# Mutating a minibinder against hypoxanthine phosphoribosyltransferase

The target was hypoxanthine phosphoribosyltransferase.

Target sequence: MPSPMEDIEEILITEEQLKAKVKELGEMITRDYEGKDLVLIGVLKGAIMFMSDLSRAIDLPLSIDFMAVSSYGSSTKSSGIVKIIKDHDIDIEGKDVLIVEDIIDSGLTLAYLRETLLGRKPRSLKICTILDKPERREADVKVDYCGFKIPDKFVVGYGLDYAEKYRNLPFIGVLKPELYK

Starting binder: MSEEERERKLQELIDRFIDEVRGHDLSDEDIADLIPQAAFLVRLRGLEFTQEVRDEVERRLRALQ

A model of the two together, with the target as the first chain:
Amino acid sequence: MPSPMEDIEEILITEEQLKAKVKELGEMITRDYEGKDLVLIGVLKGAIMFMSDLSRAIDLPLSIDFMAVSSYGSSTKSSGIVKIIKDHDIDIEGKDVLIVEDIIDSGLTLAYLRETLLGRKPRSLKICTILDKPERREADVKVDYCGFKIPDKFVVGYGLDYAEKYRNLPFIGVLKPELYK
Amino acid sequence: MSEEERERKLQELIDRFIDEVRGHDLSDEDIADLIPQAAFLVRLRGLEFTQEVRDEVERRLRALQ
């Protein structure tokens, strides 16, 4: 198998840019959540890389948990119809919860997850994403911490996949169009 | 929005929802999870998710089993 780099049309966000942004977000969240009972809930599988880096960039005694979602529809991010394969284990009632996600595009998945978690009565609930595709937006959901706004291009890397491949690229790259049509 | 337009949009939304999950092996647990999701999507569009609509959605989901 040739290197996955052969499938990349361009590097949109470099490893160095990601590191710098994660440090910036971590410092902001550290300040904003000082004295609070912070629980990070990462949305698997896409947020795995960002969640790992972000949690280590926040200088607070935070808790880490996950939700694993898959799609009933053609794409988890675009349809908003999700199957929760594994829910978080930490009781979030009265906690300060930050949802950590790789990308928001339509916002439908995040809007649904937000409503679901709000029903569990956290003290606060906010959203952090590393990527935002505002041109694809369908739901009015507030993202409280956002890394990069990107154009409407098909991206992989840093947890983002195509057909379960490319998640391990240390950057965000544009996948060659001929590979996904 | 007229009542006729509202009903048309509701039916289109439900049809799309059902189509998005068609072809998956749906368990009773899946259906229980999908009904609140249908309610959320309907309400997000400013429409009502009545008991009649809930029963219709459930019936159509069970037909996919």
């Amino acid at each position: 198998m040739p290197s996955p780099m052969e499938d990349i049309e361009e590097i949109l966000i470099t490893e160095e840019q990601l590191k710098a942004k994660v440090k910036e977000l971590g410092e902001m969240i550290t300040r904003d959540y000082e004295g609070k009972d912070l629980v990070l809930i990462g949305v698997l599988k896409g947020a795995i890389m960002f969640m790992s880096d972000l949690s280590r960039a926040i200088d607070l005694p935070l808790s880490i948990d996950f939700m694993a979602v898959s799609s009933y529809g053609s794409s988890t991010k675009s349809s908003g119809i999700v199957k929760i394969i594994k829910d978080h284990d930490i009781d979030i009632e009265g906690k300060d919860v930050l949802i950590v996600e790789d990308i928001i595009d339509s916002g439908l998945t995040l809007a649904y997850l937000r409503e679901t978690l709000l029903g569990r009565k956290p003290r606060s609930l906010k959203i952090c994403t590393i990527l935002d595709k505002p041109e694809r937006r369908e739901a009015d959901v507030k993202v409280d911490y956002c890394g990069f706004k990107i154009p409407d291009k098909f991206v992989v890397g840093y947890g983002l996949d195509y057909a379960e491949k490319y998640r391990n690229l240390p950057f965000i790259g544009v996948l060659k169009p001929e590979l996904y049509k | 929005m007229s009542e006729e337009e509202r009903e048309r949009k509701l039916q289109e939304l439900i049809d799309r929802f059902i189509d998005e999950v068609r072809g998956h092996d749906l368990s009773d647990e899946d259906i229980a999870d999908l009904i609140p999701q249908a309610a959320f999507l309907v309400r997000l569009r400013g429409l009502e998710f009545t008991q009649e609509v809930r029963d219709e959605v459930e019936r159509r989901l069970r037909a996919l089993q």

All structures and binding effects here were predicted by computation, so experiments might show something different.

Variant 1. With E20→L and F40→L, the binder was predicted to bind much more weakly than the starting design. Its E20, on helix 1, had hydrogen-bonded to the backbone of target S74 and rested against S79 and I81. Its F40, on helix 2, had covered target A111, Y112 and E115. The variant could not be placed reliably on the target. Losing the broad aromatic ring may have mattered, but neither mutation was tested alone.

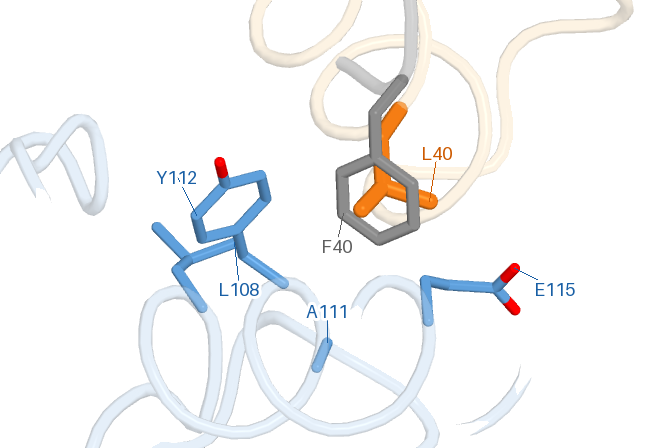
F40→L beside target L108, A111, Y112 and E115, with the old side chain gray, the new one orange and target residues blue. In every panel, a dashed line is a polar contact in that particular model; the discussion ignores those that don't recur across predictions.

Variant 2. L34→M, F40→W and L44→M together made computed binding go down. All lay on binder helix 2, where L34 had contacted target Y72 and L44 had grazed target L108 and A139. Tryptophan kept position 40 aromatic but may have been too bulky beside target Y112. No dependable binding geometry emerged to check that idea.

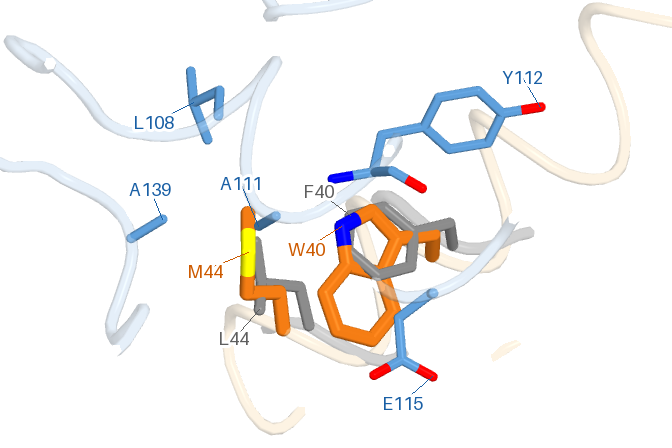
F40→W and L44→M near target L108, A111, Y112, E115 and A139.

Variant 3. When F40→W was paired with L44→R, the modelled interface deteriorated. Arginine put a positive charge where leucine had skirted the nonpolar target residues L108 and A139, and the new contacts were uncertain. The tryptophan shared with variant 2 was a reasonable suspect, although both variants also replaced binder L44.

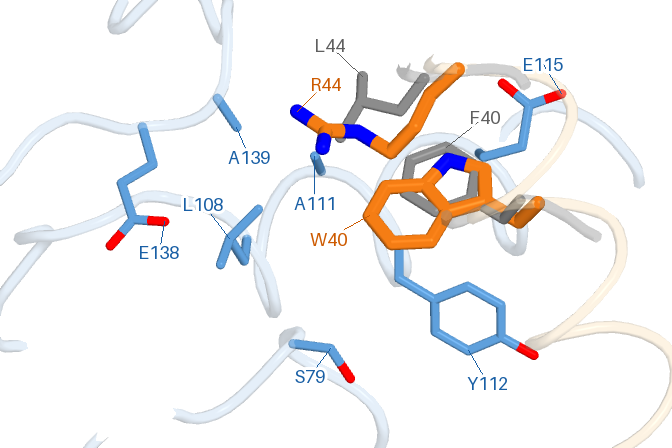
F40→W and L44→R with target residues including L108, Y112, E115 and E138.

Variant 4. The combination of V21→W, D30→W and D33→H was predicted to bind more weakly. Binder V21 had nestled against target Y72 and I81, while binder D33 had only brushed target Y112. Binder D30 had formed a hydrogen bond with target Y72 and a salt bridge with K83. Tryptophan cannot supply that charge pairing, and the added bulk may have crowded Y72, though the variant's placement was unresolved.

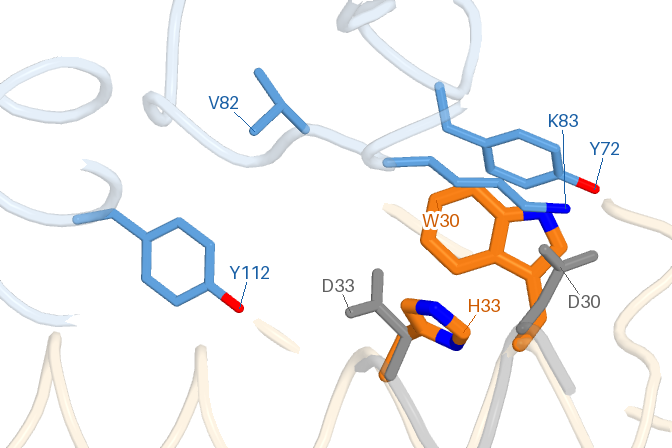
D30→W and D33→H beside target Y72, V82, K83 and Y112.

Variant 5. Computed binding went down with F17→K alone. The phenylalanine, on binder helix 1, had lain against target I81. No trustworthy arrangement was found for the lysine variant, but a likely cost was bringing a charged group, which prefers water, next to a hydrophobic side chain.

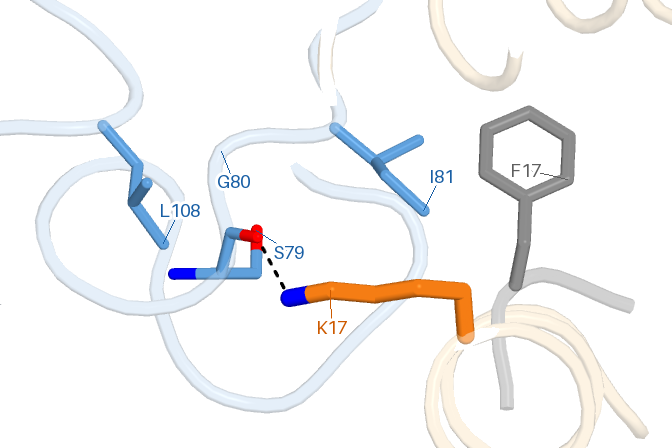
F17→K near target S79, G80, I81 and L108.

Variant 6. After D30→E, L34→Y and F40→M, the modelled interface deteriorated. Binder D30 and L34 had both met target Y72, so enlarging them may have disturbed a close fit even though glutamate preserved the charge. Methionine also removed the ring that had faced target Y112. The new contacts were too uncertain to separate these explanations.

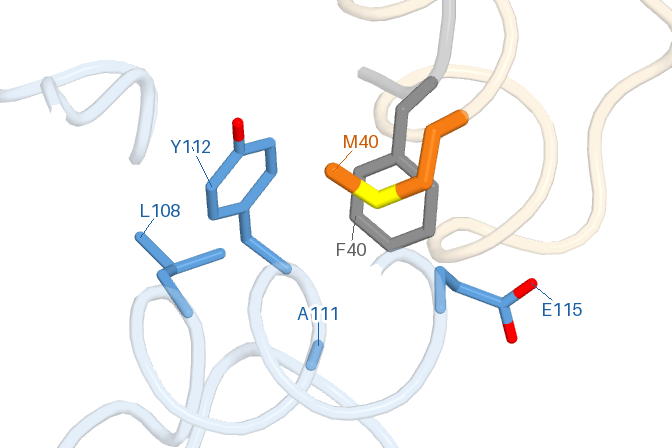
F40→M beside target L108, A111, Y112 and E115.

Variant 7. F17→A left computed binding about the same and was not kept. Alanine scarcely reached target S79 and I81, but binder Q37 now touched I81, and binder E20 gained hydrogen bonding to the side chain and backbone of S79. These adjustments may have offset the missing ring. The comparison with variant 5 suggested that introducing lysine cost more than removing phenylalanine.

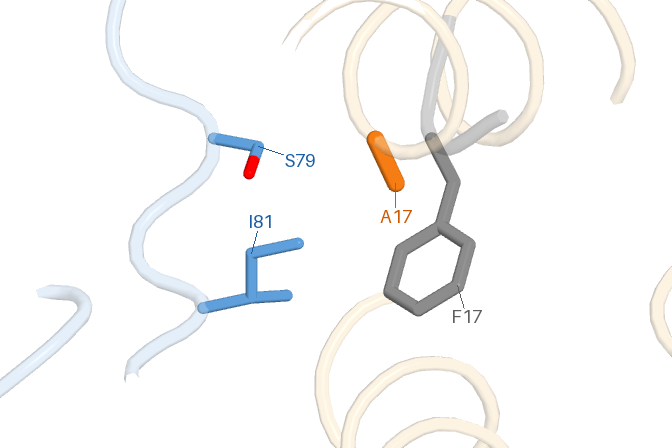
F17→A with target S79 and I81.

Variant 8. With H24→I, in the binder loop after helix 1, the modelled interface neither improved nor deteriorated appreciably. Isoleucine leaned on target Y72 as histidine had, and binder D33 gained a hydrogen bond to that tyrosine. A nonpolar contact apparently sufficed at position 24. The starting design remained the running best.

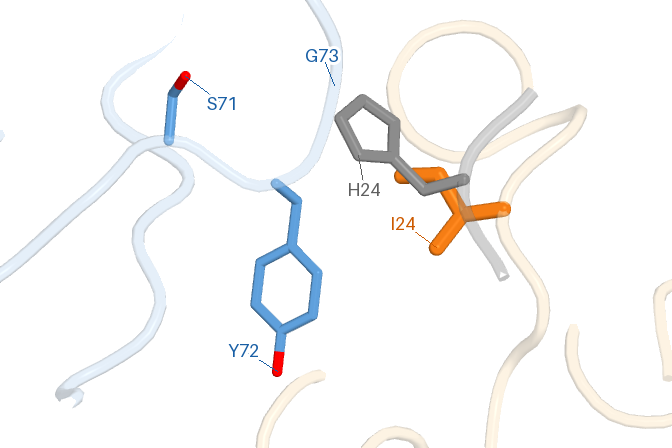
H24→I beside target S71, Y72 and G73.

Variant 9. Carrying E20→A and D33→Q, the binder was predicted to bind more tightly. Alanine gave up glutamate's hydrogen bond to target S74, but its backbone bonded to that of target G73. Where D33 had hardly reached target Y112, the longer, neutral glutamine lay against target I84 and hydrogen-bonded to its backbone. Binder H24 also gained a hydrogen bond to the G73 backbone, and binder D30 settled against target K83. Either mutation could have driven the gain, and both entered the running best.

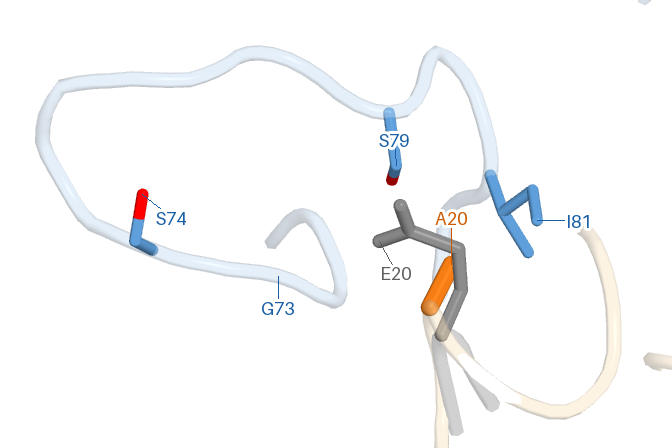
E20→A near target G73, S74, S79 and I81.

Variant 10. Q37→F, on binder helix 2, made computed binding go up. Glutamine had touched target V82 and Y112 and hydrogen-bonded to the V82 backbone, whereas phenylalanine spanned target I81 and Y112. Covering those hydrophobic surfaces probably outweighed the lost bond. Elsewhere, binder Q33 gained contact with target K83 and binder R43 formed a salt bridge with target E115, while binder L41 left I81. The mutation was carried forward.

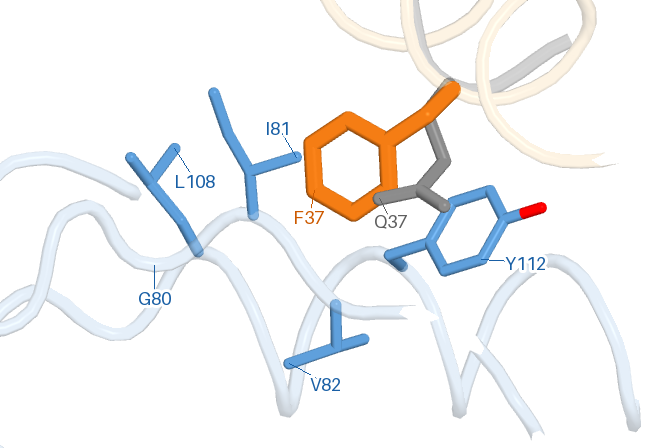
Q37→F among target G80, I81, V82, L108 and Y112.

Variant 11. The modelled interface deteriorated sharply with P36→Q. This proline on binder helix 2 had made only glancing contact with target Y112, and the variant had no reliable placement, so contacts did not explain the loss. Proline restricts the backbone and may have maintained a helix shape that positioned its neighbours.

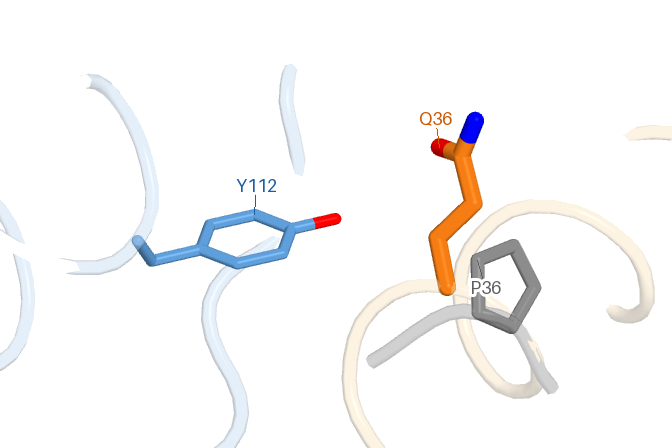
P36→Q beside target Y112.

Variant 12. A63→E produced essentially no change in computed binding and was not retained. Neither alanine nor glutamate at this site on binder helix 3 made persistent contact with the target, which probably explained why the added charge mattered so little.

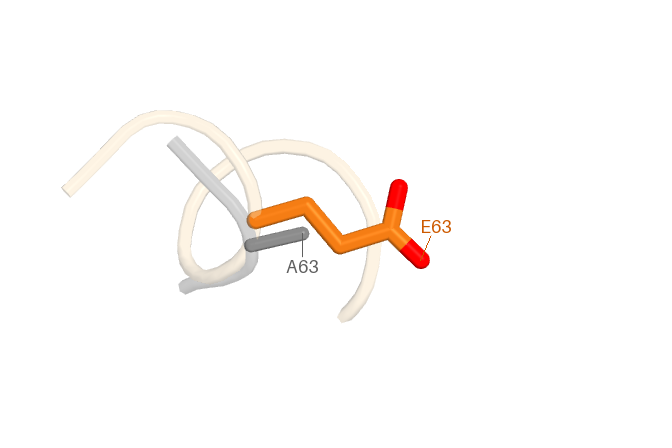
A63→E, with no target residue near enough to be drawn.

Variant 13. A binder with A20→S, F37→L and R45→L was predicted to bind far more weakly than the running best. Serine touched target I81 and made a backbone hydrogen bond to S75. Binder L37 still met target I81 and Y112, and position 45 still only grazed target E138. However, binder D30 lost its hydrogen bond to target Y72, and both D30 and Q33 lost packing against target K83. New contacts, from binder R16 to target E138 and binder L44 to target A111 and A139, evidently did not compensate.

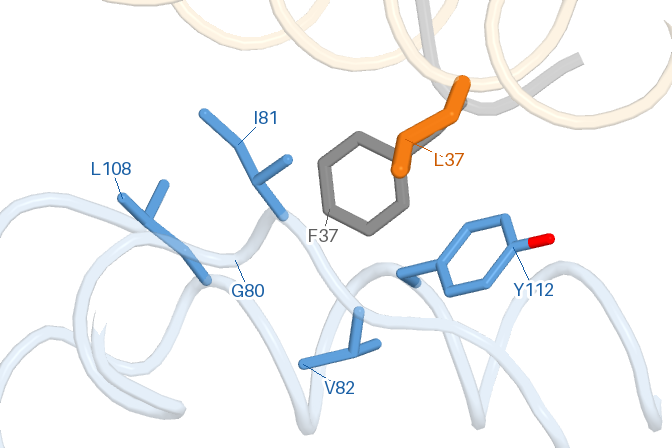
F37→L among target G80, I81, V82, L108 and Y112.

Variant 14. A20→S with L34→M sent computed binding steeply down. Binder A20 had sat lightly against target Y72, G73, S79 and I81, and binder L34 had pressed on Y72. The new geometry was uncertain. A polar serine or a more flexible methionine might have unsettled this region, but each had only ever appeared alongside other mutations.

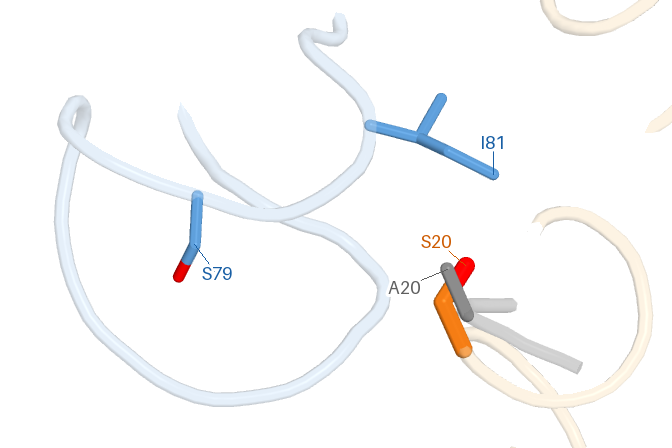
A20→S near target S79 and I81.

Variant 15. With L26→K, F40→H and R45→N, the modelled interface deteriorated greatly. Binder L26 and R45 had been only marginally in touch with target Y72 and E138, respectively, while binder F40 had rested on target A111 and Y112. The smaller, more polar histidine was therefore a plausible cause, although it was not isolated and the variant could not be positioned with confidence.

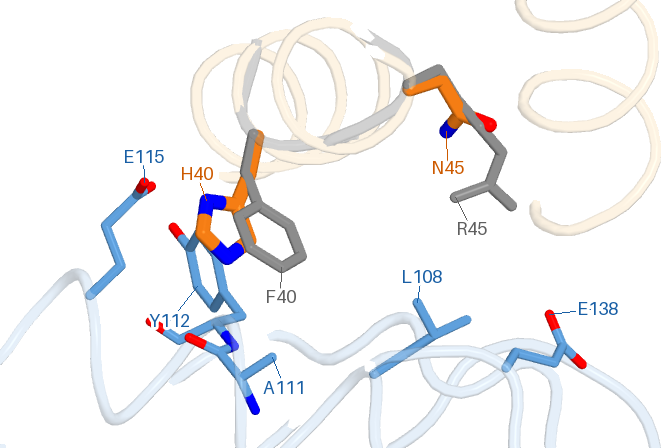
F40→H and R45→N, overlaid on the earlier design's pose, with target L108, A111, Y112, E115 and E138.

Variant 16. Combining D19→E, F37→W and Q65→R improved the modelled interface, and all three joined the running best. Tryptophan kept the contacts with target I81 and Y112 and restored a hydrogen bond to the V82 backbone. Unlike phenylalanine, it has a ring NH that can donate such a bond. Binder L41 regained target I81, while binder R43 lost its salt bridge with target E115. Binder positions 19 and 65 had no lasting target contact before or after, making W37 the likeliest, though unproven, source of the gain.

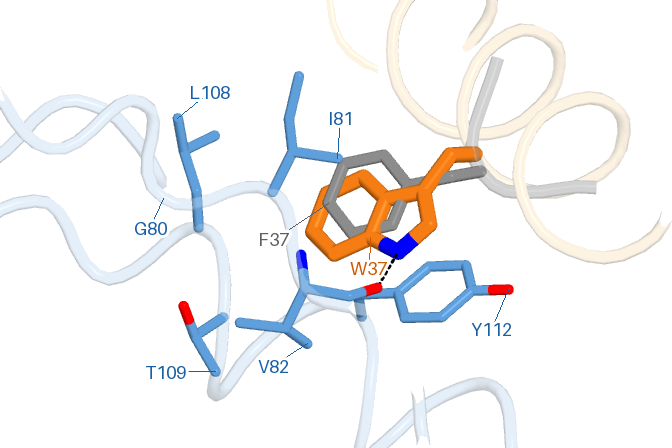
F37→W among target G80, I81, V82, L108, T109 and Y112.

Variant 17. On this background, F17→K was predicted to bind much more weakly. Binder F17 had still been lying against target I81, and the lysine variant found no convincing fit. As in variant 5, a charge seemed poorly suited to this hydrophobic spot, despite the gains made elsewhere.

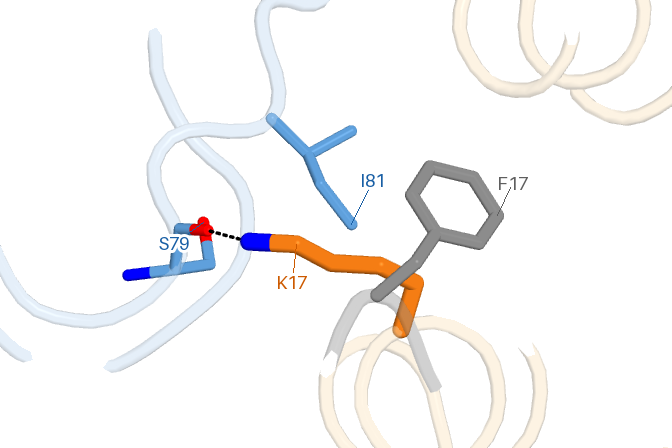
F17→K beside target S79 and I81.

Variant 18. Computed binding held roughly steady with V21→I. Valine on binder helix 1 had contacted target Y72, and the slightly larger isoleucine reached target I81 as well. The added contact brought no clear predicted benefit, so valine stayed.

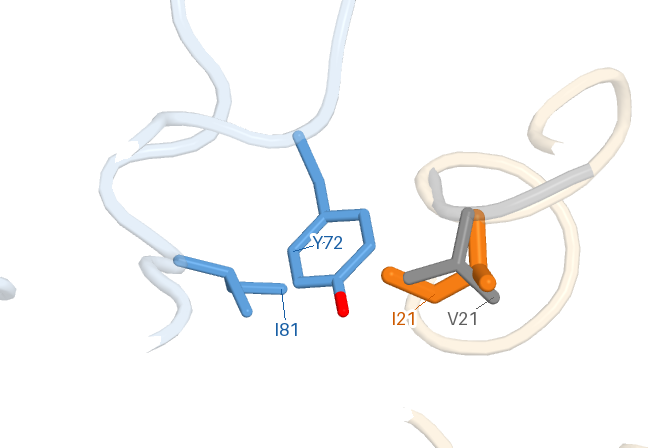
V21→I with target Y72 and I81.

The overall best was variant 16, which carried D19→E, E20→A, D33→Q, Q37→W and Q65→R relative to the starting design and was predicted to bind far more tightly.

Final binder: MSEEERERKLQELIDRFIEAVRGHDLSDEDIAQLIPWAAFLVRLRGLEFTQEVRDEVERRLRALR

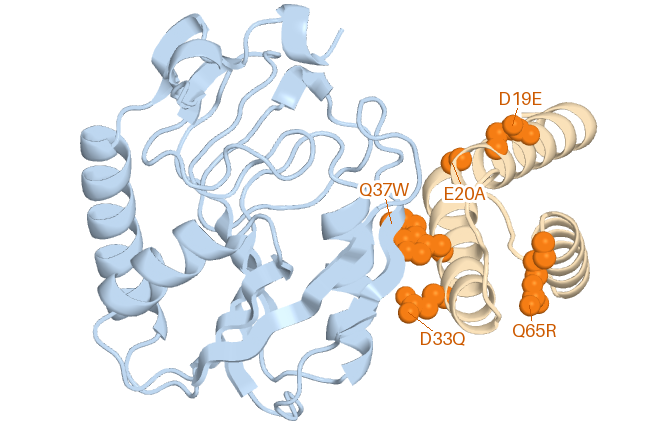
The whole final complex, with the target pale blue, the binder pale orange and side chains that differ from the start as orange spheres.

For this target, the predictions favored hydrophobic cover for I81 and Y112, combined with hydrogen bonds to the backbone of the strand carrying V82 and I84. Binder helix 2 supplied most of this through an aromatic residue at 37, with tryptophan in the best design, glutamine at 33, and the nonpolar F40 and L41. Binder D30 linked target Y72 and K83, with binder E29 also touching K83. Binder V21, H24 and L34 surrounded Y72, and isoleucine was tolerated at 21 or 24. A small alanine at binder position 20 was favored together with Q33, while position 17 accepted phenylalanine or alanine.

The clearest things to avoid in the binder, according to the predictions, were lysine at 17 and glutamine in place of P36. Every variant that replaced D30, L34 or F40, or put serine at 20, also lost computed binding, although those warnings came only from combined mutations.